Researcher: The target is a Peptidase M15A C-terminal domain-containing protein from Burkholderiales.

Target sequence: MKLTEHFTLQEFLYSDTAGRHGINNVPPDNSPVYANLRKLAETLEQVRTLFGLPVHINSGYRCPALNKAVGGVRNSAHLAGLAADIRIDGIAPHDVTRRITASDLAFDQCIDEGTWTHLSIDPRMRRQVFRAGS

Starting binder: QLPLWESLSEEELEEVRRLARAAAARARSETPAERRRRMSLSDFIDLLGERLAEELRRHGSPRLARLDSSEALSVMARNLSGELAEAYRVFRAR

The predicted pose of the binder on its target:
Amino acid sequence: MKLTEHFTLQEFLYSDTAGRHGINNVPPDNSPVYANLRKLAETLEQVRTLFGLPVHINSGYRCPALNKAVGGVRNSAHLAGLAADIRIDGIAPHDVTRRITASDLAFDQCIDEGTWTHLSIDPRMRRQVFRAGS
Amino acid sequence: QLPLWESLSEEELEEVRRLARAAAARARSETPAERRRRMSLSDFIDLLGERLAEELRRHGSPRLARLDSSEALSVMARNLSGELAEAYRVFRAR
């Protein structure tokens, strides 16, 4: 199911970890997560335009069981479908994070994780930036 | 009118710094080593925000005690980024 021109629902739900643990990573029917994922896909369309390159989603929505399996916290934006961990081939996560934060893109948190960029869209849109090892 | 977290005095910021160190130490002691090594920076930040809000509520001066976890994170992002990166490093260490 396409959410936007370049992003499908499945891309936000796919998880190697879910597969390995037998976890069905699907939001409940009528969950607000689906509307949140559409907004997140629209945000990633802006990221894609900013870089002119495909955006790979390492992790999007995490159901509670998956969130626990990856060591996530109970207030993670991934649980609400409001965050994606992304990579762009050929661009270091430091540079992905830097260029997003230097742009006009609306975000809540943009975090250089070292091997990926965590981008979230909590409605407050606080533009918080963090870096591992900075 | 500015949000509380944008108008803190130097004394209040030092209090937040102290309580953030306490919150990080508590988060580390409450979290098993295996999970601490797996935890991403984004997850650590969310955990620390909750713990800092608890510390501020319990031990903070009246203005600081009103900050919720989201506002506590905003104070840290604005003023304490280096301290947060170090806290994350320590949190994940053996």
């Amino acid at each position: 199911m396409k959410l936007t021109e370049h992003f499908t629902l499945q891309e936000f739900l796919y998880s190697d970890t879910a597969g390995r643990h037998g976890i069905n990573n699907v939001p409940p029917d009528n969950s607000p997560v689906y509307a949140n994922l559409r907004k997140l896909a629209e945000t990633l369309e802006q990221v894609r335009t900013l870089f002119g390159l495909p955006v790979h989603i390492n992790s999007g929505y995490r159901c509670p069981a998956l969130n626990k399996a990856v060591g996530g916290v109970r207030n993670s934006a991934h649980l609400a479908g409001l965050a994606a961990d992304i990579r762009i081939d050929g661009i270091a996560p430091h540079d992905v994070t830097r260029r997003i934060t230097a742009s006009d893109l609306a975000f809540d948190q943009c975090i250089d994780e070292g091997t990926w960029t965590h981008l979230s869209i909590d409605p407050r849109m606080r533009r918080q930036v963090f870096r591992a090892g900075s | 009118q500015l949000p509380l977290w944008e108008s803190l005095s130097e004394e209040e910021l030092e209090e937040v710094r102290r309580l953030a160190r306490a919150a990080a130490a508590r988060a580390r002691s409450e979290t098993p080593a295996e999970r601490r090594r797996r935890m991403s920076l984004s997850d650590f930040i969310d955990l620390l925000g909750e713990r800092l809000a608890e510390e501020l509520r319990r031990h903070g001066s009246p203005r600081l005690a009103r900050l919720d976890s989201s506002e506590a994170l905003s104070v840290m992002a604005r003023n304490l980024s280096g301290e947060l990166a170090e806290a994350y490093r320590v949190f994940r260490a053996r």

All structures here are modelled, and the effects on binding are predicted from them rather than measured. The first step is D68Y, in a loop of the binder. What does D68->Y do?

Modeller: Predicted affinity decreases, so the starting design remains the baseline. Neither aspartate nor tyrosine keeps a steady contact with the target. Nearby, binder S70 loses its hydrogen bond to target R126, though that need not be the cause.

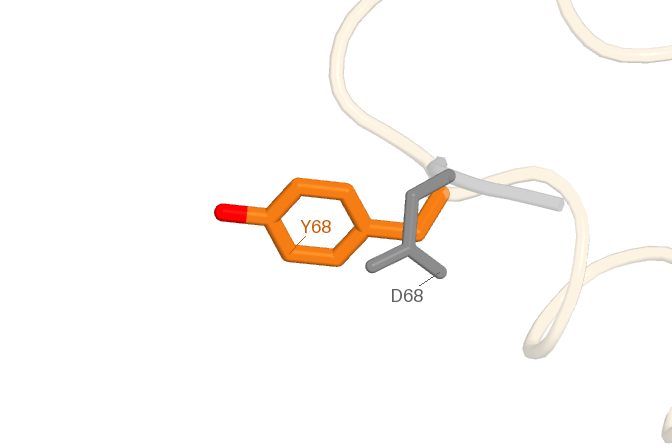
D68->Y with the old binder laid onto the new pose, the old side chain gray and the new one orange; target residues, blue in close-ups, are too distant to appear here. Here and below, any dashes link polar atoms that lie close in one sampled model; the description keeps to bonds found in a majority of the models.

Researcher: What about D43->H, in the binder's third helix?

Modeller: Predicted affinity decreases sharply, and D43 stays. The aspartate forms a salt bridge with target R62 and rests against G72 and V73 in a target loop. With histidine, the binder cannot be placed reliably. Losing the negative charge opposite the arginine is a likely reason.

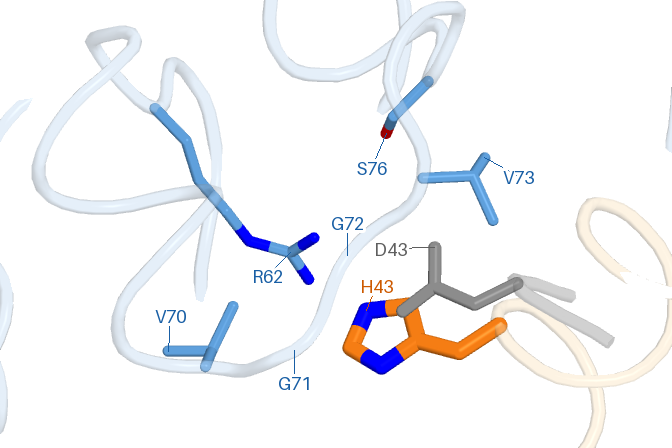
D43->H with target R62, V70, G71, G72, V73 and S76.

Researcher: Back in the binder loop, how does D68->A compare?

Modeller: Predicted affinity is essentially unchanged, and the baseline stands. Alanine has no lasting target contact either. The bond from binder S70 to target R126 disappears again, so its loss alone cannot explain the tyrosine result.

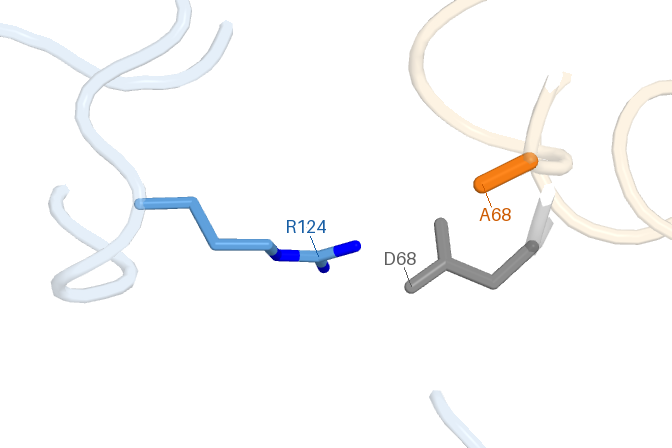
D68->A with target R124.

Researcher: What happens with L41->H, in the third helix?

Modeller: There is a large decrease in predicted affinity, so leucine is retained. It nestles against target I111, R131 and A132, while its backbone hydrogen-bonds to target E113. The histidine variant has no trustworthy pose to inspect, but a polar ring plausibly suits that patch less well than a branched hydrocarbon.

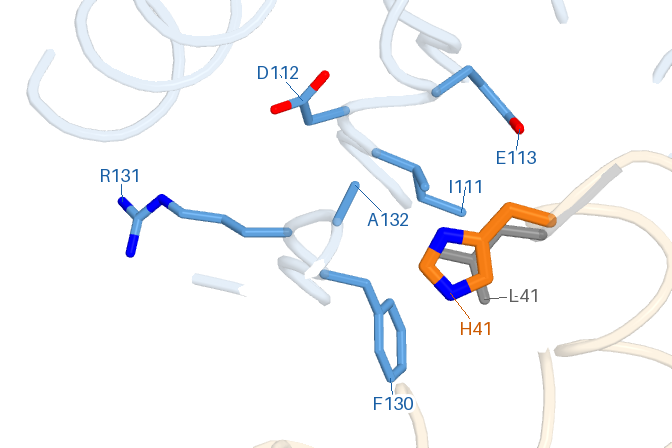
L41->H with target I111, D112, E113, F130, R131 and A132.

Researcher: And L41->R at the same position?

Modeller: Predicted affinity again decreases steeply, and the mutation is dropped. Arginine preserves the backbone bond to target E113 and lies against I111, E113 and A132, but lacks leucine's contact with R131. Placing a charged group on a partly hydrophobic surface is probably costly.

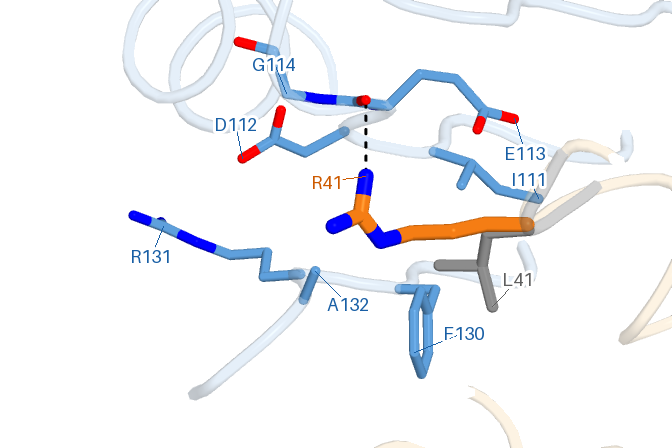
L41->R with target I111 to G114 and F130 to A132.

Researcher: This step combines R38->P in the second helix with D43->E in the third. How does it fare?

Modeller: The pair decreases predicted affinity, so neither is kept. Glutamate retains the salt bridge to target R62 and the contacts with G72 and V73. Proline gives up arginine's hydrogen bond to the backbone of target A69. Hydrogen bonds from binder R35 to target G72 and from binder S42 to target H118 also vanish. Proline may distort its helix, or the longer acid may shift the fit; their effects cannot be separated here.

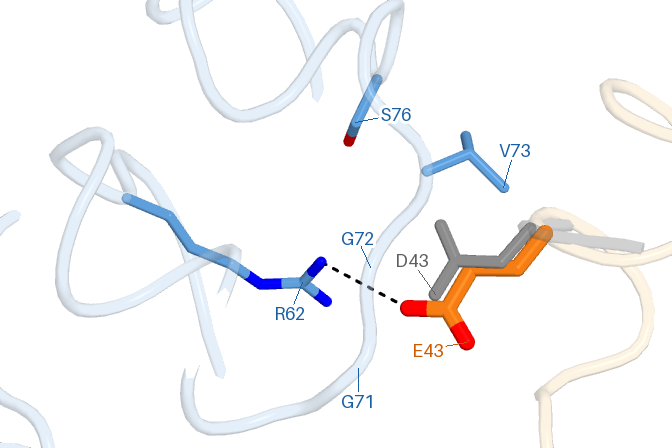
D43->E with target R62, G71, G72, V73 and S76.

Researcher: What comes of D68->S in the loop together with S74->Y in the fourth helix?

Modeller: A large decrease in predicted affinity, which leaves the baseline as it is. Position 68 still has no stable partner on the target, and tyrosine at 74 only grazes target Q128, as serine does. The contacts do not explain the drop.

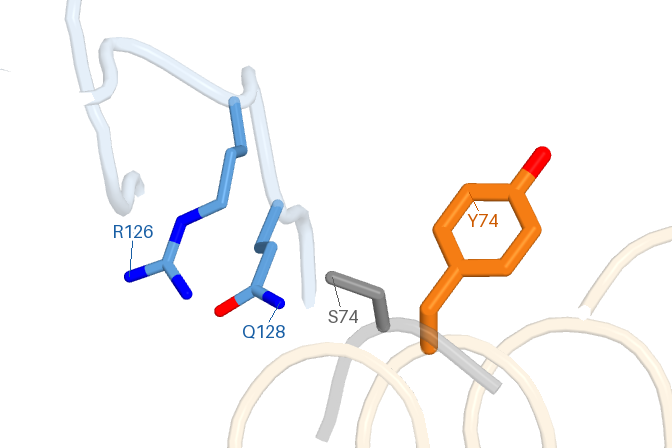
S74->Y with target R126 and Q128.

Researcher: How does the binder respond to L41->N?

Modeller: Its predicted affinity decreases greatly, so L41 stays. Asparagine keeps the backbone bond to target E113, adds a hydrogen bond to the backbone of D112, and touches E113 and F130 instead of I111, R131 and A132. Binder Y88 gains contact with target F130 and A132. However, binder R35 and R38 lose their bonds to the target backbone, and binder A77 leaves target F130. Taken with histidine and arginine, this suggests that new polar bonds cannot replace leucine's hydrophobic fit.

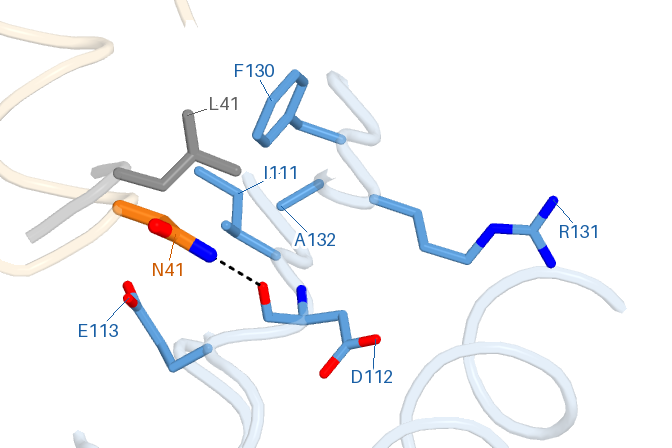
L41->N with target I111 to E113 and F130 to A132.

Researcher: What about two loop mutations, S40->R and R94->Q?

Modeller: Predicted affinity holds about level, and the pair is not carried forward. Serine at 40 only brushes target E113 and W116. Arginine leans on W116 and forms a salt bridge with target D85, but also approaches the positive charge of target R62. Binder D43 gains a hydrogen bond to the backbone of target V73, while binder S42 loses its bond to target H118. These gains and costs may cancel. Position 94 makes no persistent contact in either form.

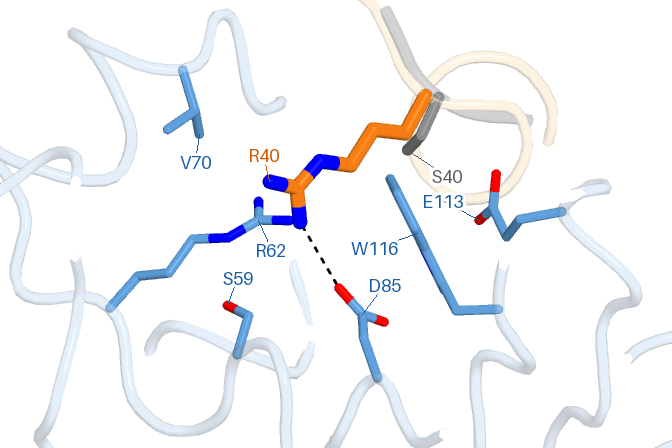
S40->R with target S59, R62, V70, D85, E113 and W116.

Researcher: In the fourth helix, what does S70->E do?

Modeller: It decreases predicted affinity, so serine remains. Serine hydrogen-bonds to target R126, whereas glutamate lies along target R124 and R126 and forms a salt bridge with R124. The charges match, but that may not repay the cost of immobilizing a longer side chain and stripping water from it.

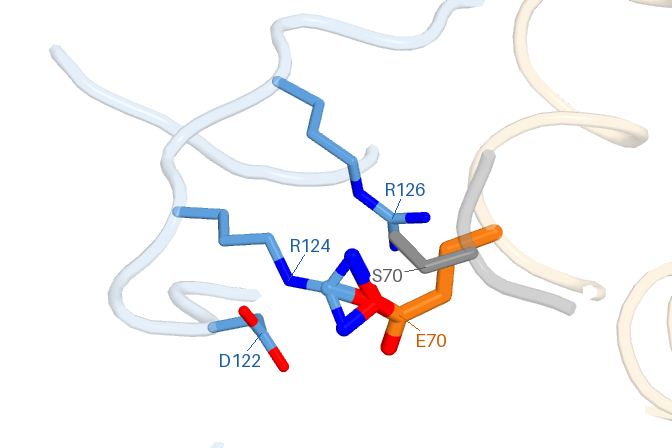
S70->E with target D122, R124 and R126.

Researcher: Further along that helix, what about L84->V?

Modeller: Predicted affinity increases substantially, and this variant becomes the baseline. Both leucine and valine sit against F130, on a target strand, so the contacts alone do not explain the gain. The shorter side chain may let the helix settle more comfortably against the ring while keeping the contact hydrophobic.

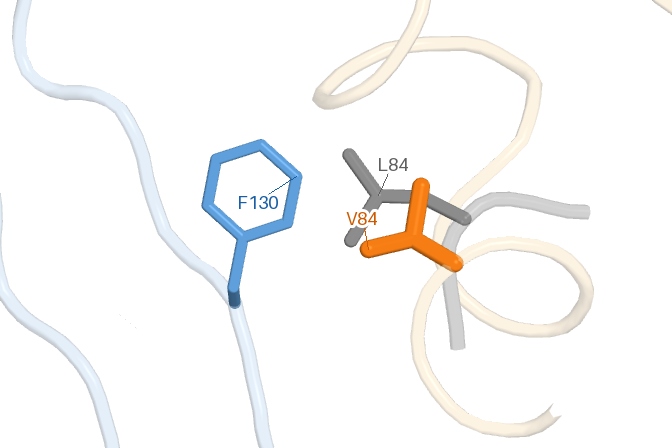
L84->V with target F130.

Researcher: With V84 in place, what is the effect of R38->E?

Modeller: Predicted affinity decreases, and R38 is retained. In this baseline, arginine hydrogen-bonds to the backbone of target A69 and touches V70, both in a target helix. Glutamate hardly reaches either, and binder R35 loses its bond to the backbone of target G71. A carboxylate cannot donate a hydrogen bond to a backbone carbonyl, which may account for the loss. Proline, seen earlier in a pair, cannot either.

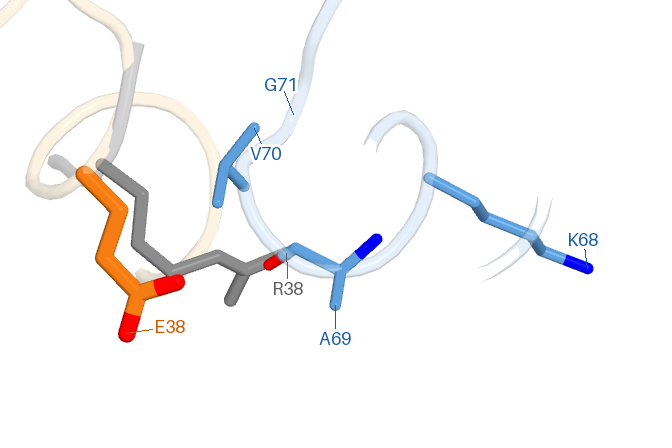
R38->E with target K68, A69, V70 and G71.

Researcher: How do the neighbouring mutations I45->V and D46->E fare in the third helix?

Modeller: Together they increase predicted affinity, and both join the baseline. Valine keeps isoleucine's contact with target F130 but not with I111. Aspartate at 46 hydrogen-bonds to target Q109; glutamate keeps that bond and adds a hydrogen bond to target N75, a contact with V73 and a salt bridge with R126. Binder D43 also gains a bond to the backbone of target V73. Glutamate's extra reach is a plausible contributor, but neither mutation is seen alone, so the credit belongs to the pair.

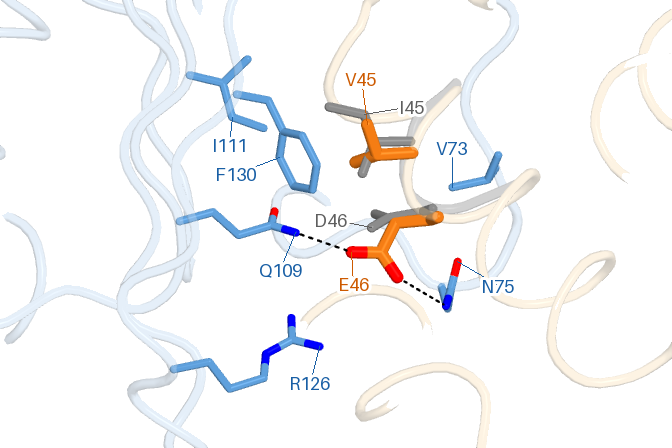
I45->V and D46->E with target V73, N75, Q109, I111, R126 and F130.

Researcher: What follows from E50->F in the third helix plus A85->L in the fourth?

Modeller: Predicted affinity decreases, so both are set aside. Glutamate at 50 lightly touches target N75, and phenylalanine finds no steady partner. Alanine at 85 skims target R131, A132 and G133, while leucine presses against A132. Binder R38 gains contact with target V70, but binder L41 loses target F130 and R131. Added bulk may disturb the seating of L41, though either mutation could be responsible.

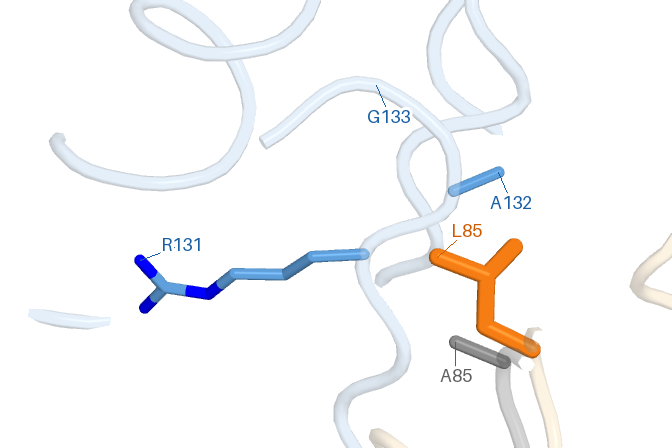
A85->L with target R131, A132 and G133.

Researcher: And E71->D, in the fourth helix?

Modeller: This step increases predicted affinity, and D71 enters the baseline. The side chain shortens and keeps its charge. Neither acid engages the target consistently, so the contacts offer no explanation.

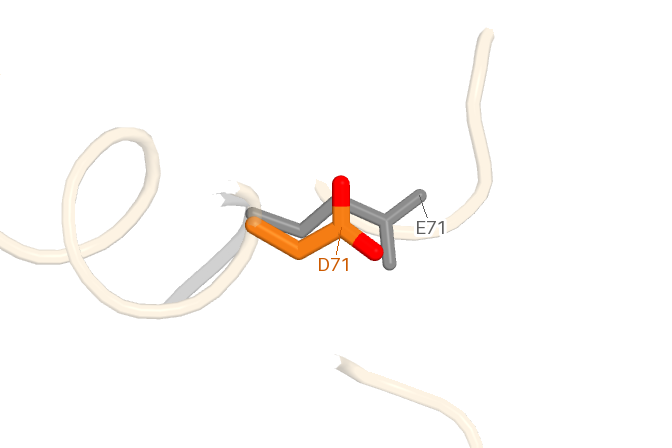
E71->D, with no target residue near enough to be drawn.

Researcher: What does E50->S do on that background?

Modeller: Predicted affinity stays about the same, and the baseline keeps E50. Here glutamate hydrogen-bonds to target N75. Serine loses that bond, while binder M76 gains contact with target F130. Either the bond contributes little or the new contact offsets its loss.

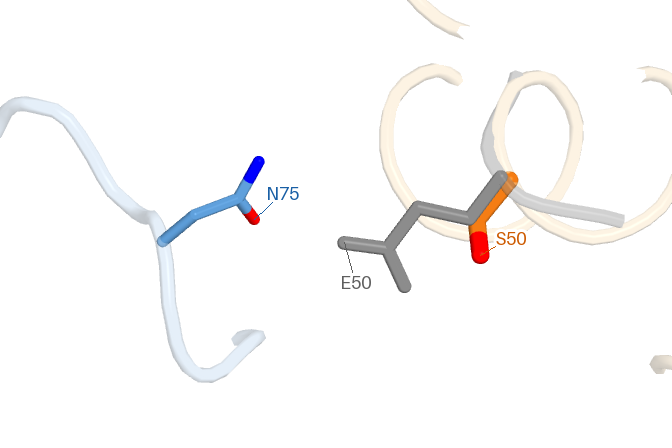
E50->S with target N75.

Researcher: Which design ranks highest overall?

Modeller: The one carrying I45->V, D46->E, E71->D and L84->V. Its predicted affinity is far above that of the start, and its interface is modelled with confidence.

Final binder: QLPLWESLSEEELEEVRRLARAAAARARSETPAERRRRMSLSDFVELLGERLAEELRRHGSPRLARLDSSDALSVMARNLSGEVAEAYRVFRAR

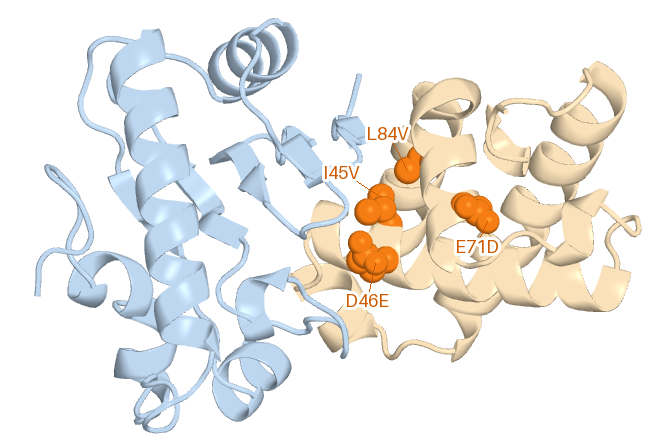
The whole final complex, with the target pale blue, the binder pale orange and the side chains that differ from the start as orange spheres.

Researcher: What does this target want from a binder?

Modeller: The predictions favor hydrophobic side chains of modest size over the target strands bearing I111 and F130. Binder L41, V45, L73, A77 and V84 gather around F130, with leucine preferred to polar or charged residues at 41, and valine to leucine at 84.

Beside that patch, they favor well-placed polar groups: aspartate at binder 43 facing target R62, and arginine at 38 bonding to the target backbone, as binder R35 also does. Glutamate at 46, favored together with V45, reaches target N75 and Q109, although its salt bridge to R126 is absent from the final model. Small hydroxyl side chains complete the network, with binder S42 bonding to target E113 and H118, binder S70 to target R124 and R126, and binder S74 to target Q128. Aspartate is favored at 71 for no visible reason, and 50 tolerates serine.

The predictions argue against histidine, arginine or asparagine at binder 41, histidine at 43, glutamate at 38 or 70, and tyrosine at 68. Proline at 38 and extra bulk at 50, 74 or 85 are suspect too, though each appears only in a pair. An added salt bridge or hydrogen bond does not by itself ensure higher predicted affinity.